The binder covers a patch where a loop runs into a helix on a DJ-1/PfpI domain-containing protein from Acidobacteriota. Nonpolar side chains lie in the middle of this surface, with charged ones, mostly lysines, around the edge. All structures and outcomes here come from computation, so real binding may differ.

Target sequence: MTKPLDGLKVLFIVAPKKFRDEELLAPKAAVEAAGGTAVLASTEEGEAEGMLGAKVSVVAVHEVRPTEMAGAVVVGGAGAPGHLWDHGLVHKTLRMIAHDNKPIGALCLSTAVLAKAGLLEGKKATVFVTPDSLKALKEAGAKYEKRPVVVDGLVVTADGPSSAEAFGNIFVQVLAQSRPVRPRG

Starting binder, a 63-residue minibinder: SNLYLTREEMEEMDLDEVLDYGIEEFKQFKKDNPDATDADIYRFFARFAKLLDKYEEVQEENQ

Backbone model:
Amino acid sequence: MTKPLDGLKVLFIVAPKKFRDEELLAPKAAVEAAGGTAVLASTEEGEAEGMLGAKVSVVAVHEVRPTEMAGAVVVGGAGAPGHLWDHGLVHKTLRMIAHDNKPIGALCLSTAVLAKAGLLEGKKATVFVTPDSLKALKEAGAKYEKRPVVVDGLVVTADGPSSAEAFGNIFVQVLAQSRPVRPRG
Amino acid sequence: SNLYLTREEMEEMDLDEVLDYGIEEFKQFKKDNPDATDADIYRFFARFAKLLDKYEEVQEENQ
Repeated sequence: MTKPLDGLKVLFIVAPKKFRDEELLAPKAAVEAAGGTAVLASTEEGEAEGMLGAKVSVVAVHEVRPTEMAGAVVVGGAGAPGHLWDHGLVHKTLRMIAHDNKPIGALCLSTAVLAKAGLLEGKKATVFVTPDSLKALKEAGAKYEKRPVVVDGLVVTADGPSSAEAFGNIFVQVLAQSRPVRPRG
Repeated sequence: SNLYLTREEMEEMDLDEVLDYGIEEFKQFKKDNPDATDADIYRFFARFAKLLDKYEEVQEENQ
């Protein structure tokens, strides 16, 4: 019996410092429970540390092969603006996955990463509201919605850590629905 | 940094102007609070979110 995400790799991008622990750990757990493999990446190889003290081993984003990922999640936290928002290779990696018609998601402050990567034009999305994050969404042509989790096609966004569990469950559902059907009809 | 707009100011501002106001207020907050913790910063953003809610109420009342 095959689990919904069996054989699939899902990319999680975190800031090297001050990523939001729940926003990684809850969606990662959901992917793993569904049989998927989490690939953790940051701006540099090593150990990333969350705002609440979680420590995770990461590869550098430049080591990630986007074509091997079934989808990607950008984790938020206080470190996202400084490390992720304007990171060109993070943007390129996400665009390659999205342009291959695979799910992409972001939580909290990191919805602005999708916006700045040009992936939210005309899309409904939510974000952890700050003046800068909401301006980033508006400038990108996103349709901000004040909701815990927003789904628009293959794009899933959440407004912060209290929504991380719901985000993870929804993202797994989107991943499962997007995978190729085995040849039987 | 007070993060405050009068009703009259809100009535005459568009969303871009409110966001720019918030951006400048956050810059001033950091300058005034160089030792601000993550919790202090999140409290500032919570205040901004409430300001934005009030702005939206004012805009709806003037329709």

The binder's second helix sets Leu15, Asp16, Leu19, Asp20 and Ile23 against the target's helix, from Pro131 to Lys138. Its third helix lays Tyr42, Phe45 and Phe48 along the target's Phe128 to Pro131, while Asp38 and Asp53 form salt bridges with the target's Lys18 and Lys146. All mutations are in the binder.

## Variant 1

Together, L15R, D38S and L52I are predicted to be very harmful. In the starting design, Leu15 rests against the target's Lys138, Asp38 pairs with Lys18, and Leu52 grazes Val129 and Leu134. The variant has no reliable placement, so its contacts are unknown. Serine cannot form a salt bridge, but any of the mutations could be responsible.

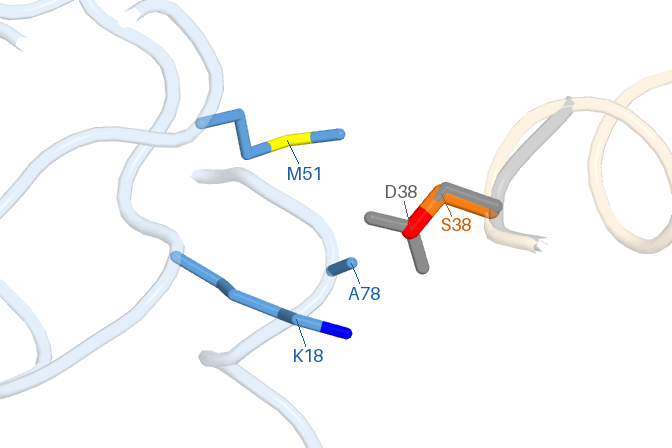
D38S near the target's Lys18, Met51 and Ala78, with the variant laid onto the earlier pose (old side chain gray, new one orange, target residues blue). In every panel, a dashed line is a polar contact in that particular model; the text follows the consensus of the predictions, so the two can differ.

## Variant 2

With F45L alone, predicted affinity is much lower. The binder's Phe45 lies against the target's Phe128, Thr130 and Pro131, and with leucine there, no dependable pose emerges. Leucine is also hydrophobic, so this spot probably needs something more specific, such as a flat ring.

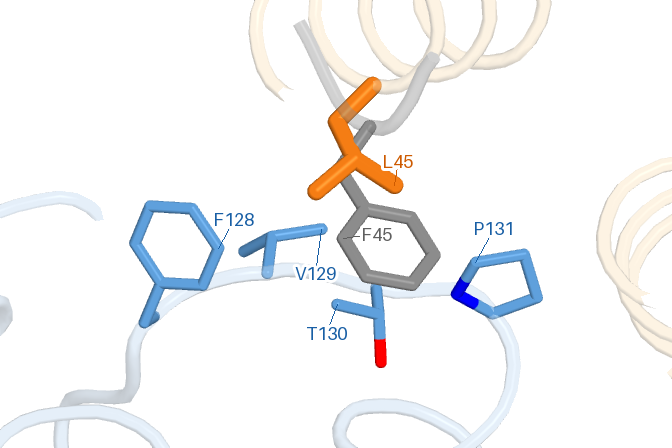
F45L beside the target's Phe128, Val129, Thr130 and Pro131.

## Variant 3

The predicted effect of L15F, I23A and F48E is strongly negative, and the binder's position becomes uncertain. Besides altering the contact with the target's Lys138, this variant trims the side chain touching Pro131, Asp132 and Lys135 and replaces the ring covering Val129, Thr130 and Pro131. Burying glutamate on that uncharged stretch would be costly, though its share of the loss is unknown.

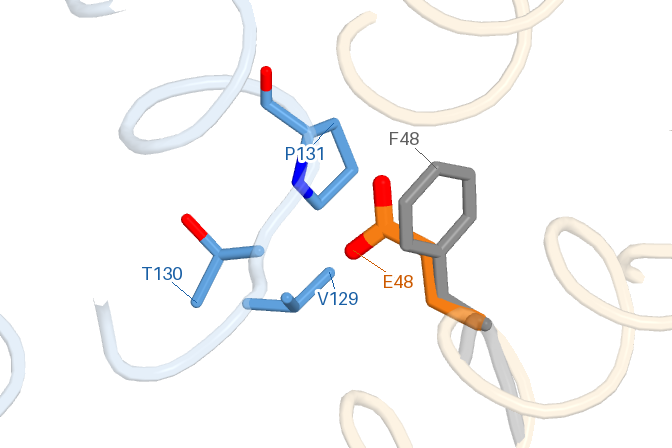
F48E near the target's Val129, Thr130 and Pro131, with the variant laid onto the earlier pose.

## Variant 4

Combining L15F, F45P and F48M gives far lower predicted affinity. Both binder rings that meet the target's Thr130 and Pro131 are gone, and no convincing complex forms. Proline may also distort the third helix, because it lacks the backbone NH that helical hydrogen bonding needs.

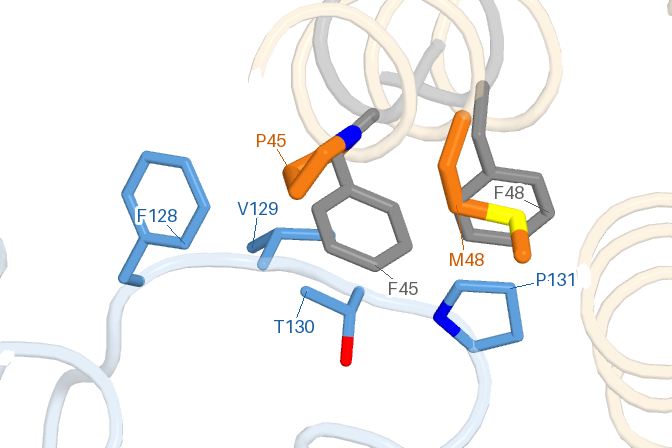
F45P and F48M near the target's Phe128 to Pro131, with the variant laid onto the earlier pose.

## Variant 5

I23S is predicted to be helpful. The binder's Ile23 presses a hydrocarbon side chain against the target's Pro131, Asp132 and Lys135, whereas serine hydrogen-bonds to Asp132 and Lys135. A small hydroxyl-bearing residue seems to suit these charged neighbors better. This becomes the best design so far, and I23S is carried forward.

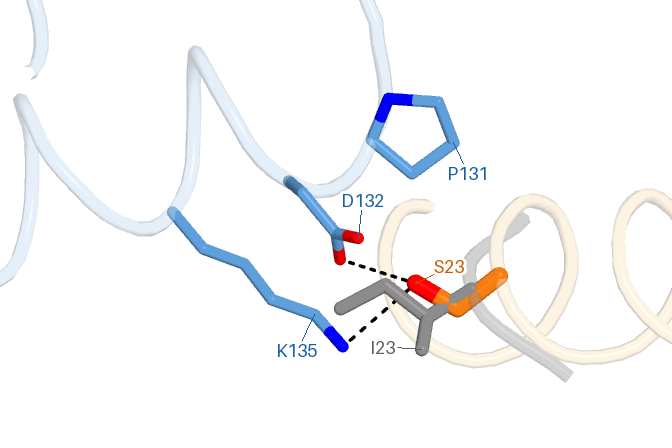
I23S beside the target's Pro131, Asp132 and Lys135.

## Variant 6

Adding G22S lowers predicted affinity. The binder's Gly22 only brushes the target's Pro131, while serine packs against it, and the binder's Phe48 also reaches Leu134. Extra contact therefore brings no gain. Perhaps glycine leaves room that Pro131 needs.

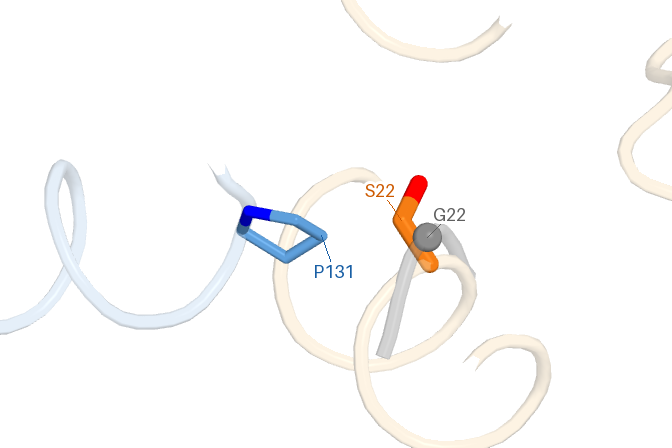
G22S beside the target's Pro131.

## Variant 7

D32E is predicted to be harmless, with no real gain either. Neither side chain makes lasting contact with the target from this spot in the second helix, and the charge is unchanged. The best design so far keeps Asp32.

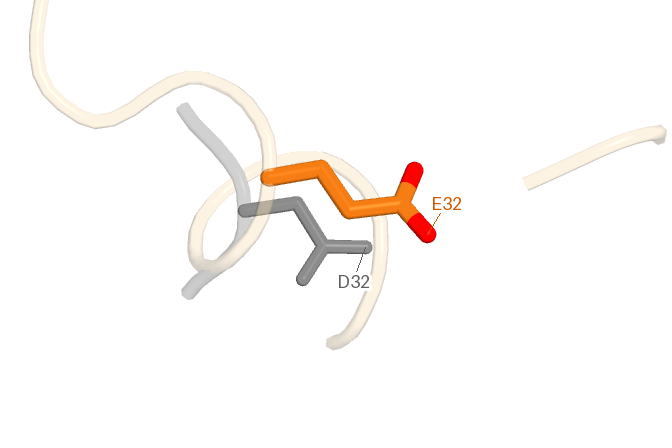
D32E, with no target residue close enough to be drawn.

## Variant 8

For F48A, the predicted effect is large and negative. Alanine's methyl group cannot cover the target's Val129, Thr130 and Pro131 as the ring does, and the binder no longer has a trustworthy pose. As a lone mutation, this is good evidence that the binder's Phe48 helps anchor the interface.

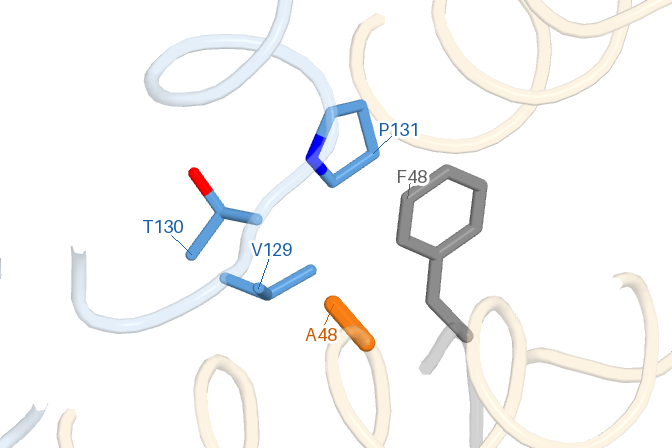
F48A beside the target's Val129, Thr130 and Pro131.

## Variant 9

D38G is predicted to be harmful. In the best design so far, the binder's Asp38 pairs with the target's Lys18 and also leans on Met51. Glycine keeps neither contact, which likely explains the decline, although its flexibility could also loosen the helix.

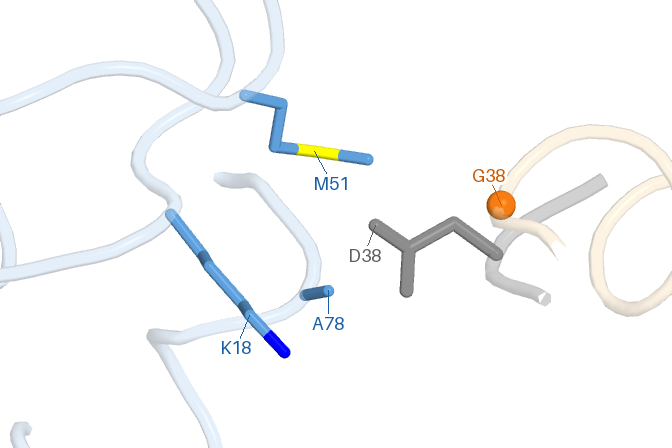
D38G near the target's Lys18, Met51 and Ala78.

## Variant 10

Predicted affinity is lower with S23I, Y42F and K54E. Restoring isoleucine trades the hydrogen bonds to the target's Asp132 and Lys135 for packing, undoing the earlier gain. The binder's Phe42 keeps tyrosine's contact with Phe128 and adds Met51 and Ala78, while its Asp38 slips off Met51. Position 54 stays clear of the target. The reversal at 23 could be enough to explain the result, leaving the other mutations hard to judge.

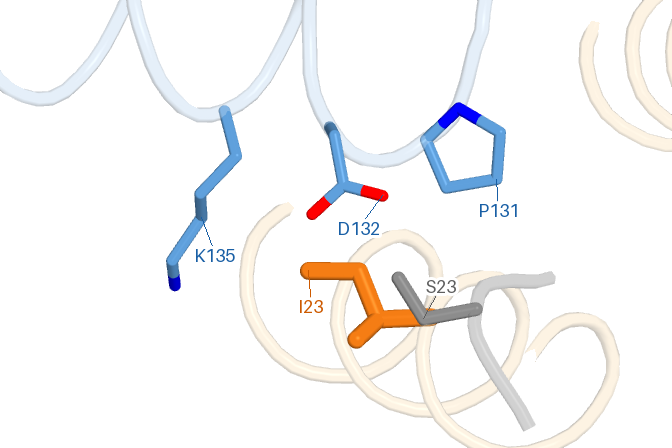
S23I beside the target's Pro131, Asp132 and Lys135.

## Variant 11

D20T leaves predicted affinity about the same. The binder's Asp20 forms a salt bridge with the target's Lys135, and threonine makes no lasting contact at all. This ion pair apparently adds little, perhaps because water solvates the separated charges nearly as well. Asp20 is retained.

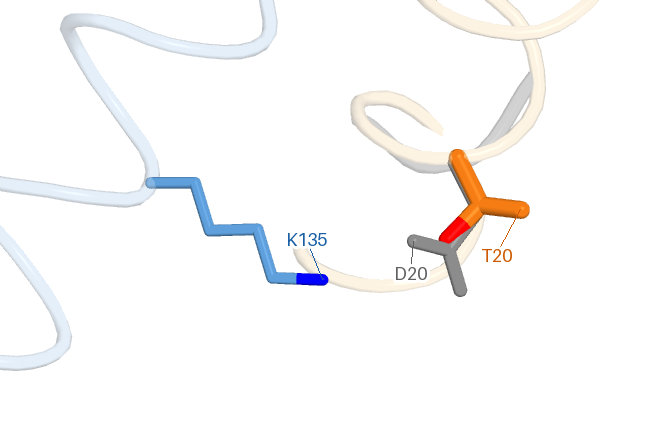
D20T near the target's Lys135.

## Variant 12

D20E, S23N and F45W have a negative predicted effect. Glu20 loses the bridge to the target's Lys135, which already appears dispensable. Asn23 still hydrogen-bonds to Asp132 and touches Pro131, but drops the bond to Lys135. Trp45 keeps phenylalanine's partners, yet the binder's Leu19 shifts from Leu134 to Pro131 and its Phe48 leaves Thr130. The larger ring may be crowding the interface, though it is not tested alone.

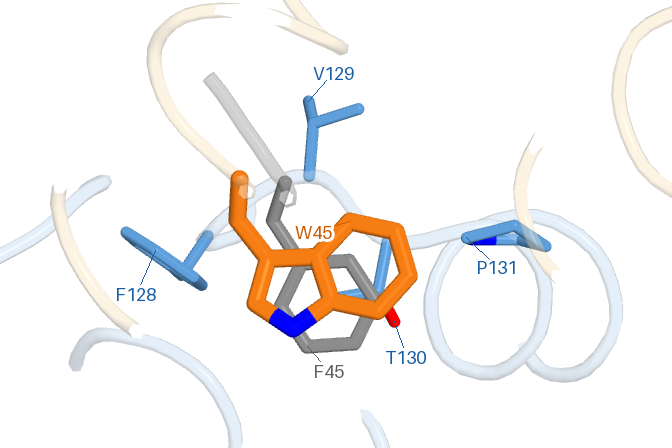
F45W beside the target's Phe128, Val129, Thr130 and Pro131.

## Variant 13

L19W is predicted to be severely harmful. The binder's Leu19 nestles against the target's Leu134 and Lys135. With tryptophan, the binder adopts a different pose, where the new residue hydrogen-bonds to the backbone of the target's His62 and touches Arg65, Pro66, Leu89 and Met96. The likeliest reading is that tryptophan is too big for the original site, and the new contacts are a poor substitute.

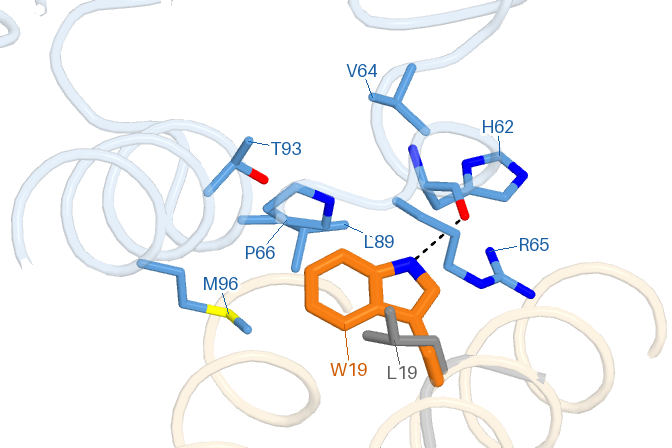
L19W among the target's His62, Val64, Arg65, Pro66, Leu89, Thr93 and Met96, with the old binder laid onto the new pose.

## Variant 14

With L15K, V18F and F45H, predicted affinity is higher. Lys15 packs against the target's Lys138 as leucine did, presumably through its hydrocarbon stem. Position 18 has no stable target contact before or after. His45 stays on Phe128 and Thr130 but gives up Pro131, and its smaller, more polar ring may suit threonine's hydroxyl.

The contacts do not clearly explain the gain, and no single mutation can take the credit. All three join I23S in the best design so far, where Ser23 now hydrogen-bonds only to the target's Asp132.

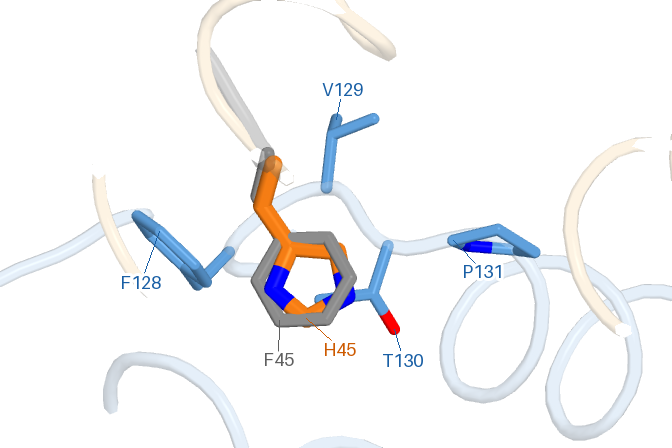
F45H beside the target's Phe128, Val129, Thr130 and Pro131.

## Variant 15

The combination of K15D, L19V and S23Y is predicted to be harmful. Asp15 hardly reaches the target's Lys138 despite their opposite charges. Val19 keeps Leu134 and Lys135 and adds Lys138, while Tyr23 rests on Lys135 without serine's bond to Asp132.

Elsewhere, the binder's Asp16 gains packing on Lys138, and its Phe26 and Phe44 meet Pro131. However, its Asp38 loses Lys18 and Met51, and its His45 leaves Phe128. The binder seems to settle toward the target's helix at the expense of the loops.

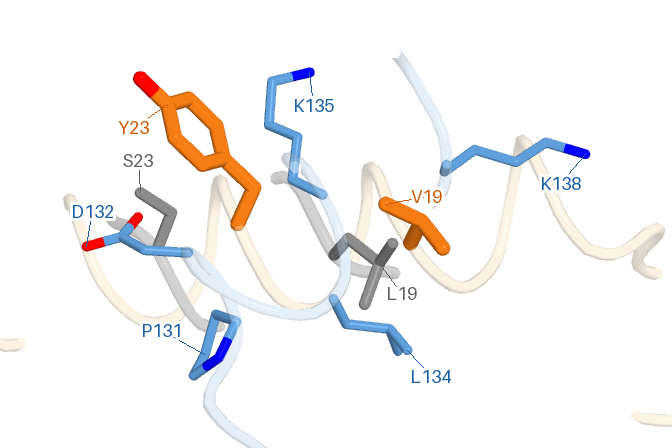
L19V and S23Y beside the target's Pro131, Asp132, Leu134, Lys135 and Lys138.

## Variant 16

Predicted affinity falls steeply with L19M, D38N and A49S. Met19 keeps leucine's contacts and extends to the target's Lys138, and Ser49 sits more firmly on Val129 than alanine does. The binder's Leu52 and Asp53 also gain packing on Leu134 and Lys146, respectively. Neutral Asn38, however, loses the bridge to Lys18 and only skims Met51 and Ala78. That loss fits the D38G result, but may not account for the whole drop.

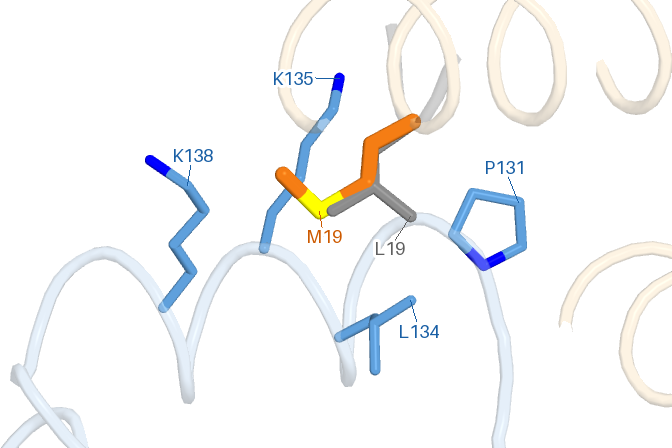
L19M beside the target's Pro131, Leu134, Lys135 and Lys138.

## Variant 17

H45T, A49G and D53E have a strongly negative predicted effect. Thr45 still touches the target's Phe128 and Thr130, Glu53 preserves the bridge to Lys146, and Gly49 loses only a light touch on Val129. Such small contact changes do not explain so large a decline. The missing ring at 45 may matter, as may the weaker helix-forming tendency of threonine and glycine.

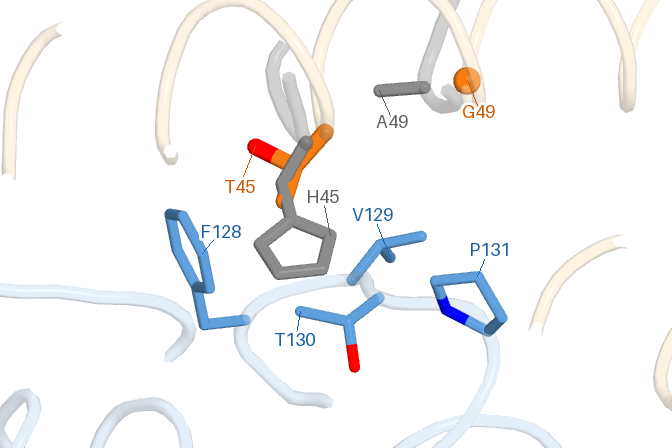
H45T and A49G beside the target's Phe128, Val129, Thr130 and Pro131.

## What this target wants from a binder

The best design overall is variant 14, carrying L15K, V18F, I23S and F45H. Its predicted affinity is much higher than that of the starting design, and its interface is modelled with confidence.

Final binder: SNLYLTREEMEEMDKDEFLDYGSEEFKQFKKDNPDATDADIYRFHARFAKLLDKYEEVQEENQ

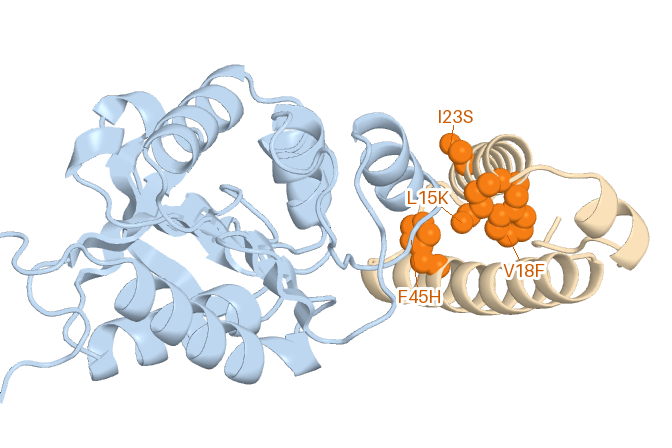
The whole final complex, with the target pale blue, the binder pale orange and the side chains that differ from the start as orange spheres.

The predictions favor aromatic rings along the target's Phe128 to Pro131: phenylalanine at binder position 48, and histidine or phenylalanine at 45. The binder's Tyr42 also lies on Phe128, though it is never changed alone. Against the target's helix, they favor leucine at 19 beside Leu134, glycine at 22 beside Pro131, and a small hydrogen-bonding serine at 23 beside Asp132.

The binder's charged residues appear unequal in value. Aspartate at 38, facing the target's Lys18, is worth keeping, since every variant replacing it fares worse, whereas the bridge from position 20 to Lys135 seems optional. The bridges from the binder's Asp16 to Lys138 and Asp53 to Lys146 persist, but their worth is untested.

The predictions argue against removing the rings at 45 or 48, putting a bulky residue at 19, or giving up the charge at 38. They also caution against judging by added contacts alone, since several variants touch more of the target in places and still have lower predicted affinity.